# Side-chain replacements in a nanobody against a grass Alba-like domain

The target is a DNA/RNA-binding protein Alba-like domain-containing protein from Poaceae.

Target sequence: MEEVTEGVNNLAITEPHKKNRIQVSNTKKPLFFYVNLAKRYMQQHEEVELSALGMAIATVVTVAEILKNNGLAVEKKIMTSTVDVKDDSRSRPIQKAKIEIVLGKTEKFDELMAAADEEREAAKAAEEQS

Starting nanobody, numbered sequentially rather than by an antibody scheme: QVQLVESGGRLVQTGGSLRLSCAASGDVSRIHVSGWFRQAPGKEREFVAAIVIKYGSTYYADSVAGRFTISRDNAKNTVALQMNSLKPEDTAIYYCAAFVLNPRGNLEVYWGQGTQVTVSS

Predicted starting complex, target first:
């Protein structure tokens, strides 16, 4: 089995990137960045895949919970694994736990997103009438 | 700062049950997620279970789902892991983790020292 790493960075020519996947690993981005990104991906793709390594698992489960408690998402799948990560400051690779959570839209997702859009348009229209 | 102290690890027989406890002290009101990770001999630390404090929702690794239950005790700022139907492959050092939201909106982790669980045939 050949690795397909050669040439990928140069041309991004053929790598099927998952447009609905959010990868979280020791990022400095705030929690709401991921919440909003997940909403956008569900709107565009029906599902969002959240993945995290090590301590970033807490971020991913928190994002998933926010979306579920807001009525926007249901949990489709949870998968765990262990992956090796190379660390130049160590003589041995570090292994980290990985979690993947797949969230799908609820039946109310489109309704809730449309209602929010209507509120924005109504407020904009009222502002223009003043 | 958050300090975590685990307890309850010991030797048990296959099919047995065991309850681990993790007491948190310090800035405990800032804990958003509590969880358990484990490290088996010759393996890396792996996710076991998590509880989101605000919502009470729980998450489990597939390998322990249906057998392990994470819970919290509001009165004592403790988190517990009830482990039923134990198997030899559950043998590991179990670590409590607390994830605290920092001012920048990121979760940072605090670990306990670990407690040994050994499941014999």
């Amino acid at each position: 089995m050949e690795e397909v790493t050669e040439g990928v960075n140069n041309l991004a020519i053929t790598e099927p990137h998952k447009k609905n996947r959010i990868q979280v690993s020791n990022t400095k981005k705030p929690l709401f960045f991921y919440v909003n990104l997940a909403k956008r991906y569900m709107q565009q793709h029906e599902e969002v895949e959240l993945s995290a390594l090590g301590m970033a698992i807490a971020t991913v489960v928190t994002v998933a919970e926010i979306l579920k408690n807001n009525g926007l998402a249901v949990e489709k799948k949870i998968m765990t694994s262990t992956v090796d990560v190379k660390d130049d400051s160590r003589s041995r690779p570090i292994q980290k736990a990985k979690i993947e959570i797949v969230l799908g839209k609820t039946e109310k997702f489109d309704e809730l997103m449309a209602a929010a859009d209507e509120e924005r348009e109504a407020a904009k229209a009222a502002e223009e009438q003043s | 700062q958050v300090q975590l102290v685990e307890s309850g690890g010991r030797l048990v027989q296959t099919g047995g049950s065991l309850r681990l406890s993790c007491a948190a002290s310090g800035d405990v009101s800032r804990i958003h997620v509590s969880g358990w990770f484990r490290q088996a001999p010759g393996k890396e630390r792996e996710f076991v279970a998590a509880i989101v404090i605000k919502y009470g929702s729980t998450y489990y690794a597939d390998s322990v789902a249906g057998r392990f239950t994470i819970s919290r005790d509001n009165a004592k700022n403790t988190v517990a892991l009830q482990m039923n139907s134990l198997k030899p492959e559950d043998t590991a050092i179990y670590y409590c983790a607390a994830f605290v939201l920092n001012p920048r909106g990121n979760l940072e982790v605090y670990w306990g020292q670990g407690t040994q669980v050994t499941v014999s045939s």

Every structure here is computed, and every binding outcome is inferred from those structures rather than measured.

## Trial 1: Y59W/F99E

The nanobody's Tyr59, in CDR2, packs against the target's Val61, Glu65, Ile78 and Ile101 and hydrogen-bonds to Glu65 and Lys68. Its Phe99, in CDR3, rests on target Met55 and Ala58. The pair is predicted to be severely damaging, and no reliable complex emerges. Tryptophan may be too bulky, or glutamate too costly to bury against nonpolar residues.

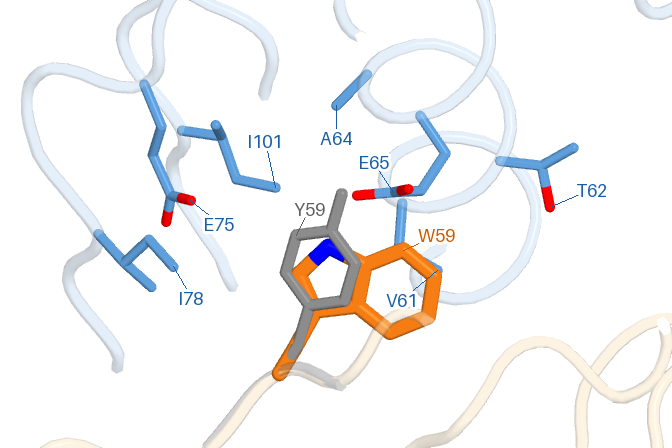
Y59W overlaid on the parent pose near target Val61, Glu65 and Ile78, with the old side chain gray, the new one orange and target residues blue. Each close-up shows one of several predicted models, with close polar atoms joined by dashes; the text goes by what most predictions agree on, which may be fewer bonds.

## Trial 2: Y55H/F99L

Tyr55 in CDR2 lies against the target's helical Glu65 and Asn69, while Phe99 covers target Met55 and Ala58. The modelled interface deteriorates sharply, leaving the docking uncertain. Both side chains shrink, but their effects cannot be separated.

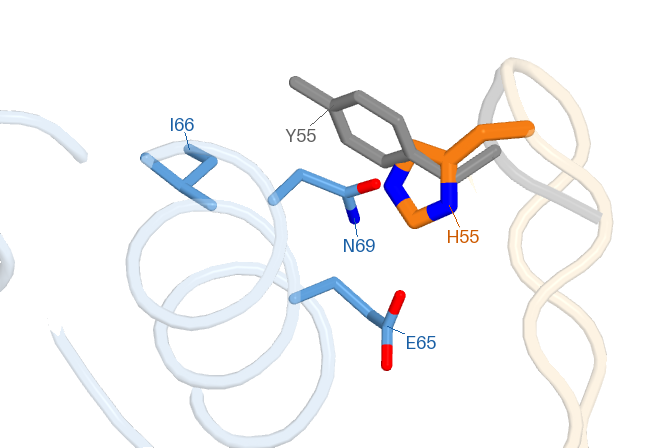
Y55H overlaid on the parent pose beside target Glu65, Ile66 and Asn69.

## Trial 3: Y55N/Y59W

Both CDR2 tyrosines being replaced touch target Glu65. This variant comes out far behind in the prediction, without a credible binding mode. Trp59 recurs from trial 1, which casts suspicion on its size and missing hydroxyl, although Asn55 may contribute.

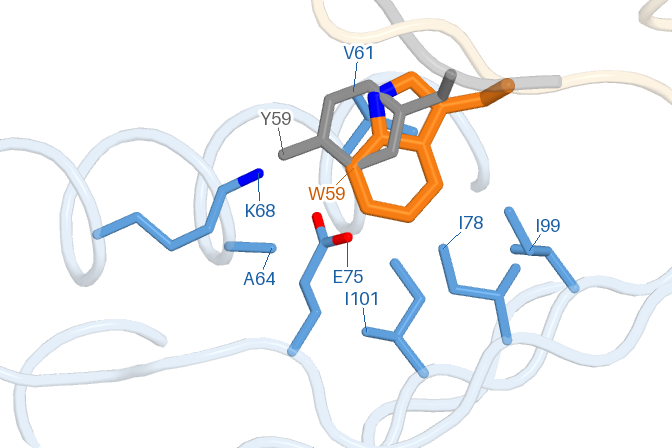
Y59W among target Val61, Lys68, Glu75 and Ile78.

## Trial 4: V33I/G105P/N106F/L107K

Val33 in CDR1 touches target Ala58 and Val61. In CDR3, Gly105 pairs its backbone with target Leu31, Asn106 hydrogen-bonds to the backbone of target Lys28, and Leu107 meets target Ala58 and Thr59. The set is predicted to be highly damaging, with no dependable placement. Proline restricts the loop and lacks a backbone NH, while lysine brings charge to a packing site, and either could be responsible.

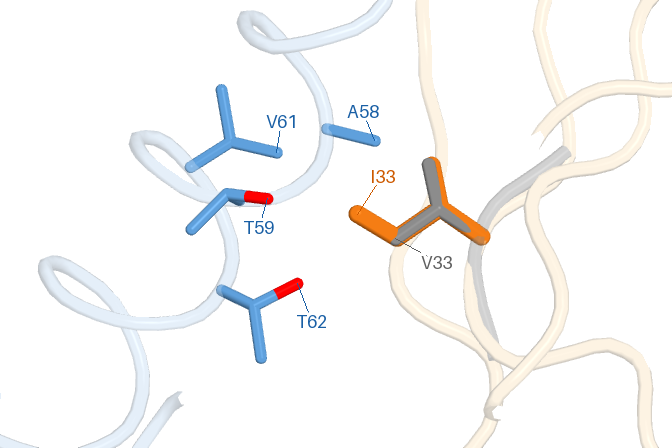
V33I overlaid on the parent pose near target Ala58, Val61 and Thr62.

## Trial 5: Y59F/G105D

Tyr59 hydrogen-bonds to target Glu65 and Lys68, and Gly105 to the backbone of target Leu31. The modelled interface deteriorates. Asp105 preserves the backbone bond, and the nanobody's Phe47 reaches target Ala97. Phe59 packs against target Val61, Ile78 and Ile99 but cannot make the hydroxyl's bonds, a plausible source of the loss.

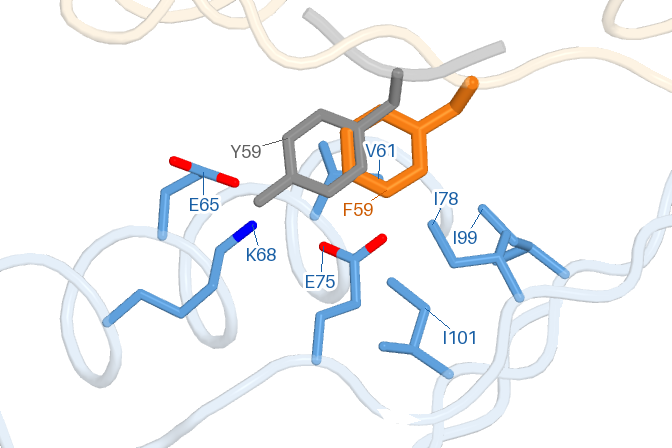
Y59F with target Val61, Glu65, Lys68 and Ile78.

## Trial 6: G105V/V109F

In CDR3, Gly105 binds the backbone of target Leu31, and Val109 touches target Met55. The prediction puts this pair far behind and yields no trustworthy complex. A branched residue may strain the loop at 105, or a ring may crowd the methionine.

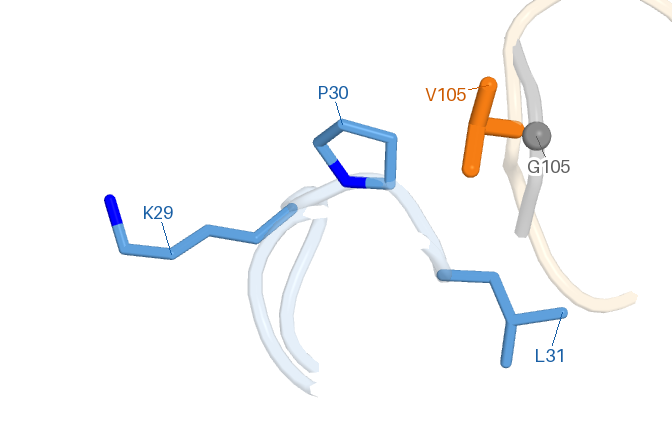
G105V overlaid on the parent pose beside target Lys29, Pro30 and Leu31.

## Trial 7: V33I/V52T

Val33 sits on target Ala58 and Val61, and Val52 in CDR2 lies against target Glu65. The modelled interface improves, and both replacements enter the parent sequence. Ile33 extends to target Thr62, while Thr52 keeps its packing and adds a hydrogen bond to Glu65. Threonine probably suits the site because it offers a carboxylate a donor within valine's shape, though neither replacement is tested alone.

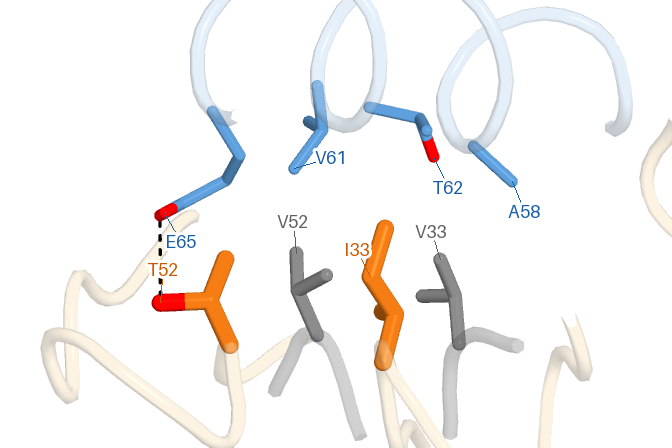
V33I and V52T with target Ala58, Val61, Thr62 and Glu65.

## Trial 8: Y59P/L107H

Tyr59 now packs against target Val61, Ile78, Ile99 and Ile101 and hydrogen-bonds to Glu75, while Leu107 touches target Ala58 and Thr62. The replacements are predicted to be very damaging. Pro59 retains only target Ile99. His107 hydrogen-bonds to target Thr59 and Thr62, and the nanobody's Tyr60 and Asp62 to target Thr80, but these gains apparently cannot offset uncovering the hydrophobic patch.

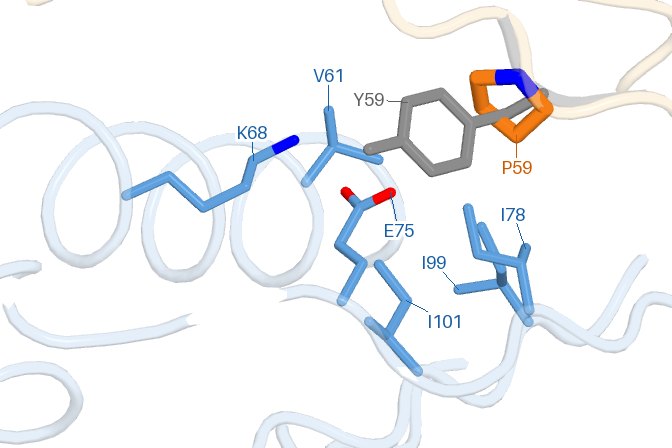
Y59P with target Val61, Glu75, Ile78, Ile99 and Ile101.

## Trial 9: Y59H/F99L

Tyr59 spans the target's helix and strands, and Phe99 contacts target Met55 and Ala58. The variant falls far behind in the prediction, its docking unresolved. Histidine may be too short and polar to stand in for Tyr59, though Leu99, shared with trial 2, is also suspect.

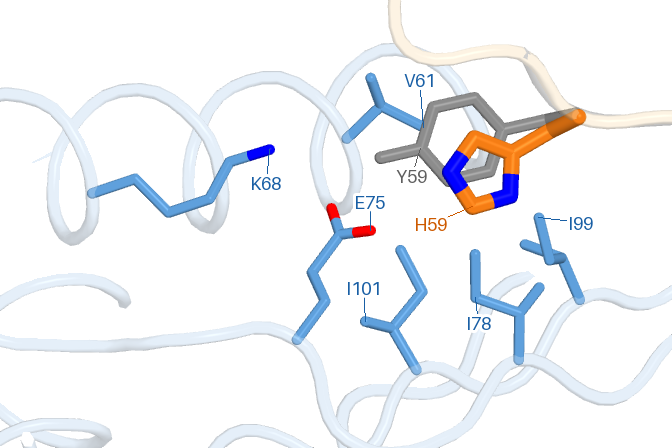
Y59H overlaid on the parent pose near target Val61, Glu75 and Ile78.

## Trial 10: F99H/N106T

Phe99 rests on target Met55 and Ala58, whereas Asn106 now only grazes target Pro30 and Leu31. This pair is predicted to be advantageous and joins the parent sequence. His99 keeps Ala58 but loses Met55, and Thr106 brushes the target loop from Thr27 to Pro30. The contacts do not explain the gain.

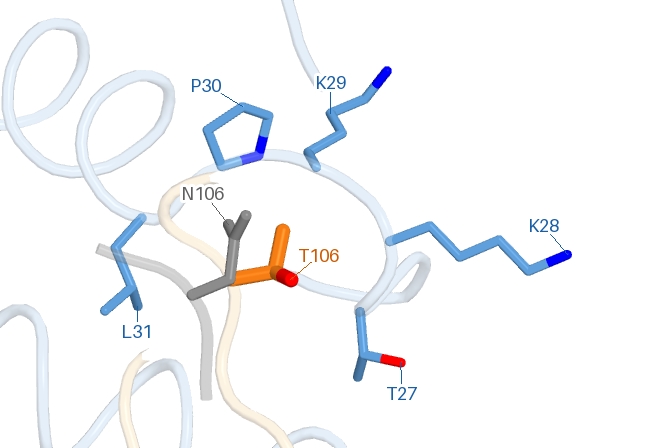
N106T beside the target segment from Thr27 to Leu31.

## Trial 11: H32Q/Y55G

His32 in CDR1 has no lasting contact, and Tyr55 lies on target Glu65 and Asn69. The replacements are predicted to be tolerated, with no clear gain, so the parent sequence stays. Gln32 skims target Thr62, the Gly55 backbone hydrogen-bonds to Glu65, and the nanobody's Ser57 bonds to target Lys68. These polar contacts may compensate for the missing ring.

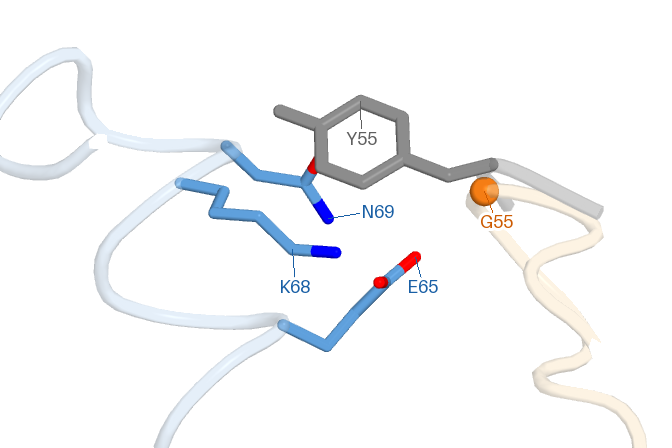
Y55G with target Glu65, Lys68 and Asn69.

## Trial 12: S34M/T52N

Ser34 in CDR1 makes no persistent contact, while Thr52 packs against and hydrogen-bonds to target Glu65. The modelled interface deteriorates badly, and no convincing arrangement remains. Asparagine lacks the branched shape common to valine and threonine, and methionine could disturb the nanobody's own packing.

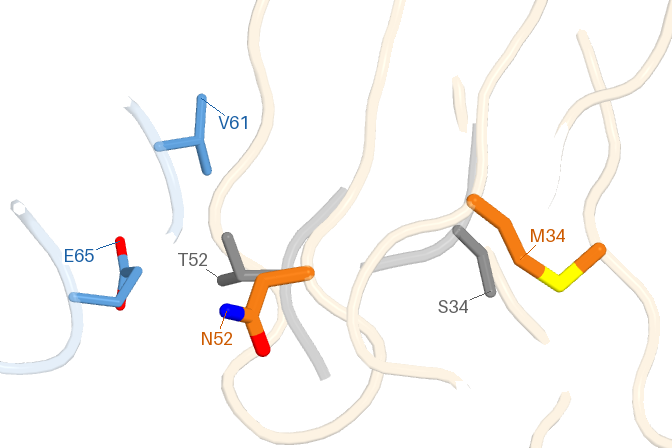
T52N and S34M with target Val61 and Glu65.

## Trial 13: Y59E/L107T

Tyr59 covers the target's hydrophobic patch and bonds to its Glu75, and Leu107 now touches target Leu31 and Ala58. The pair comes out far behind in the prediction, with no reliable pose. Glutamate would put negative charge among nonpolar residues and near another carboxylate, while threonine offers less packing surface than leucine.

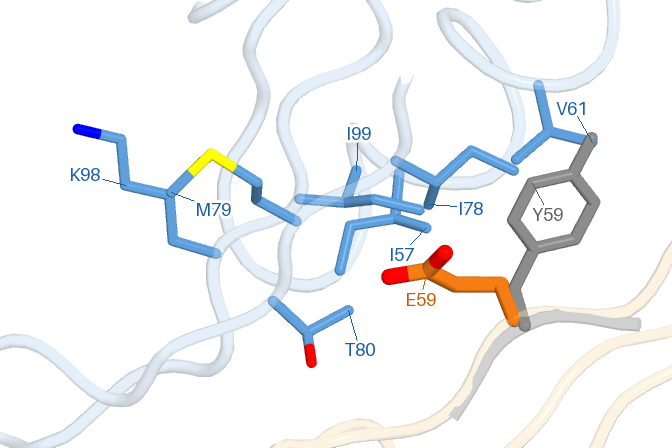
Y59E overlaid on the parent pose near target Val61, Ile78 and Ile99.

## Trial 14: Y59F/R104I

The Tyr59 hydroxyl bonds to target Glu75, and Arg104 in CDR3 lightly touches target Pro30. A large deterioration is predicted. Ile104 makes the same faint contact, while Phe59 keeps target Val61, Ile78 and Ile99 but loses Ile101 and the hydrogen bond. Alongside trial 5, this suggests that the hydroxyl matters, although removing the arginine may also be costly.

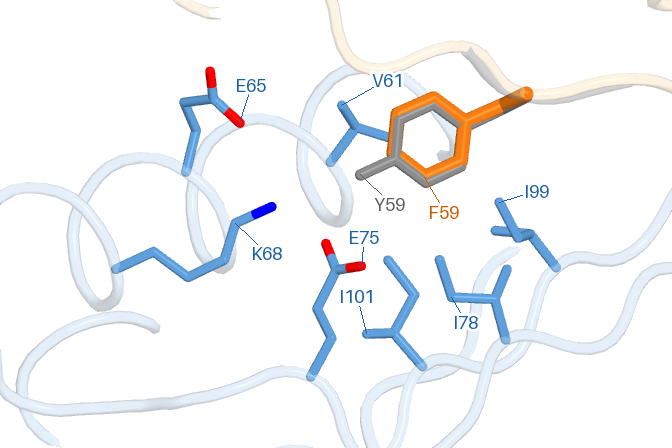
Y59F with target Val61, Glu75, Ile78, Ile99 and Ile101.

## Trial 15: Y55H/V109W

Tyr55 meets target Glu65 and Asn69, and Val109 meets target Met55. The combination is predicted to be strongly damaging, even though His55 hydrogen-bonds to Glu65 and Asn69 and Ser57 bonds to target Lys68. Trp109 leaves Met55 for target Ala58, which the nanobody's Leu107 no longer touches. The bulky ring may disrupt CDR3 packing, consistent with Phe109 in trial 6.

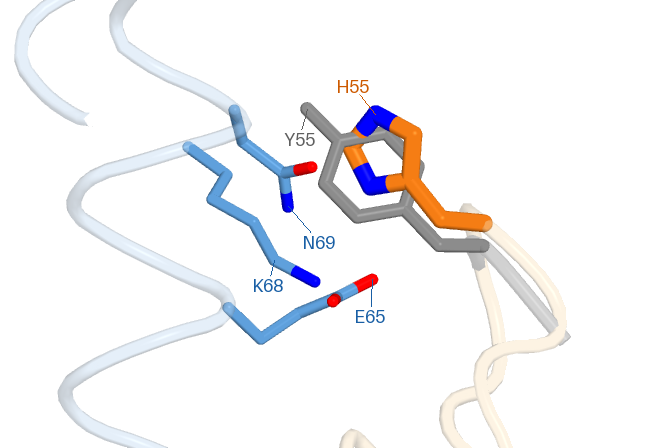
Y55H with target Glu65, Lys68 and Asn69.

## Trial 16: I33Q/Y55N/H99F/T106Y

Ile33 contacts target Ala58, Val61 and Thr62, and Tyr55 contacts target Glu65 and Asn69. His99 touches target Ala58, while Thr106 skims the target's Thr27 to Pro30 loop. The modelled interface deteriorates greatly, and the nanobody shifts. Gln33 hydrogen-bonds to Thr62 and the Ala58 backbone, Asn55 only grazes target Lys68, and Phe99 and Tyr106 reach target Val4 and Glu3, respectively. The new contacts seem to belong to a poorer overall fit, with no single cause identifiable.

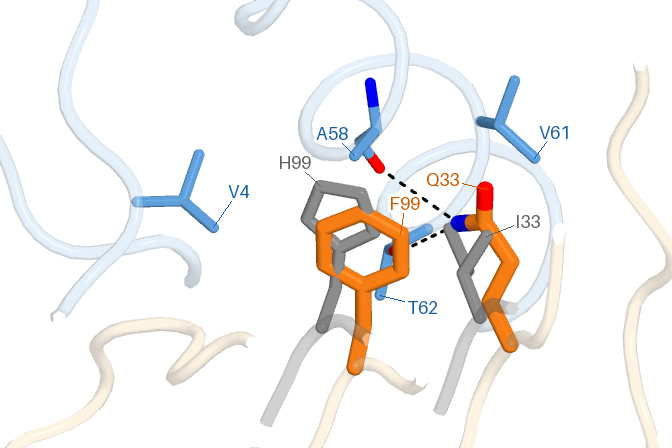
I33Q and H99F with target Val4, Ala58, Val61 and Thr62.

## Trial 17: H32Q/I33V/K54R/Y55G

His32 lacks a stable partner, and Ile33 touches target Ala58, Val61 and Thr62. In CDR2, Lys54 brushes target Asn69, and Tyr55 lies on Asn69 and Glu65. This variant comes out ahead in the prediction and becomes the parent sequence. The polar contacts of trial 11 return, Val33 gives up Thr62, Arg54 packs against Asn69, and Thr52 reaches Val61. Since H32Q/Y55G alone is neutral, the gain appears to require I33V, K54R or both. Arginine may restore the packing on Asn69 that leaves with the tyrosine.

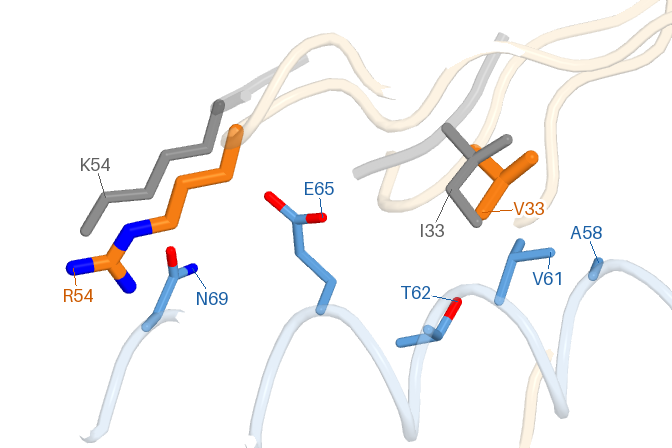
I33V and K54R with target Ala58, Val61, Thr62, Glu65 and Asn69.

## Trial 18: G55K/T106A

The Gly55 backbone bonds to target Glu65, and Thr106 lightly touches the target's Thr27 to Pro30 loop. The pair is predicted to be tolerated without clear benefit, leaving the parent sequence unchanged. Lys55 packs against Glu65, and Ala106 against target Lys28. However, Ser57 loses its bond to target Lys68, and Tyr59 loses target Ile78 and Ile101, so gains and losses may cancel.

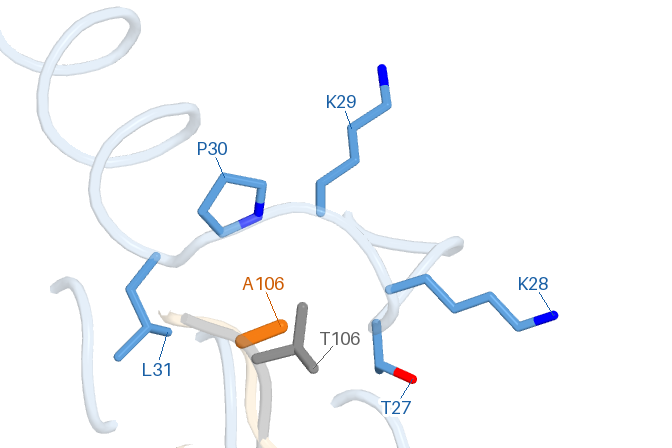
T106A beside the target segment from Thr27 to Leu31.

## What the predictions favor

The best design comes from trial 17 and differs from the start by H32Q/V52T/K54R/Y55G/F99H/N106T. It comes out far ahead of the start in the prediction, with a confidently modelled interface.

Final sequence: QVQLVESGGRLVQTGGSLRLSCAASGDVSRIQVSGWFRQAPGKEREFVAAITIRGGSTYYADSVAGRFTISRDNAKNTVALQMNSLKPEDTAIYYCAAHVLNPRGTLEVYWGQGTQVTVSS

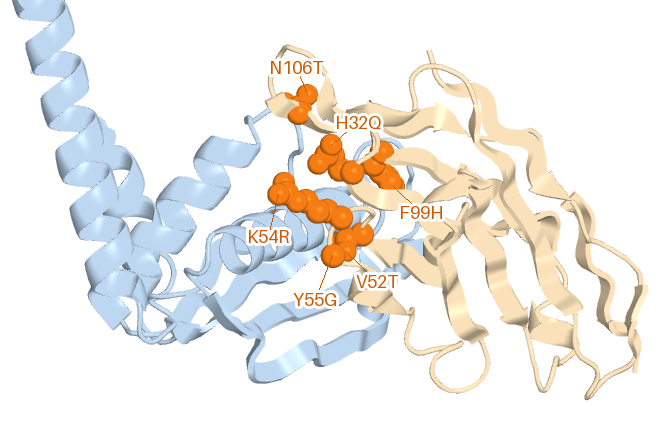
The final complex, with the target pale blue, the nanobody pale orange and side chains that differ from the start as orange spheres.

The predictions favor tyrosine at nanobody position 59, where the ring covers target Val61, Ile78, Ile99 and Ile101 and the hydroxyl reaches Glu75. Every variant replacing it falls behind, though always with another replacement present. Nearby, the target's Glu65, Lys68 and Asn69 suit a polar CDR2, with Thr52 and Ser57 supplying hydroxyls, Gly55 a backbone bond and Arg54 packing. Position 55 does not need a ring.

Around target Met55, Ala58 and Val61, the models favor modest aliphatic side chains at nanobody positions 33, 107 and 109, with histidine or the original phenylalanine at 99. Framework Phe37 and Trp111 also cover Met55, and Phe47 meets target Ile57, Ala97 and Ile99. The nanobody's Gly105 holds the backbone of target Leu31, and small residues are accepted at 106.

The predictions argue against large rings at 109, proline or valine at 105, and charge at the nonpolar contacts, although each appears only in combination. Added hydrogen bonds are not enough in these models when the hydrophobic packing is disturbed.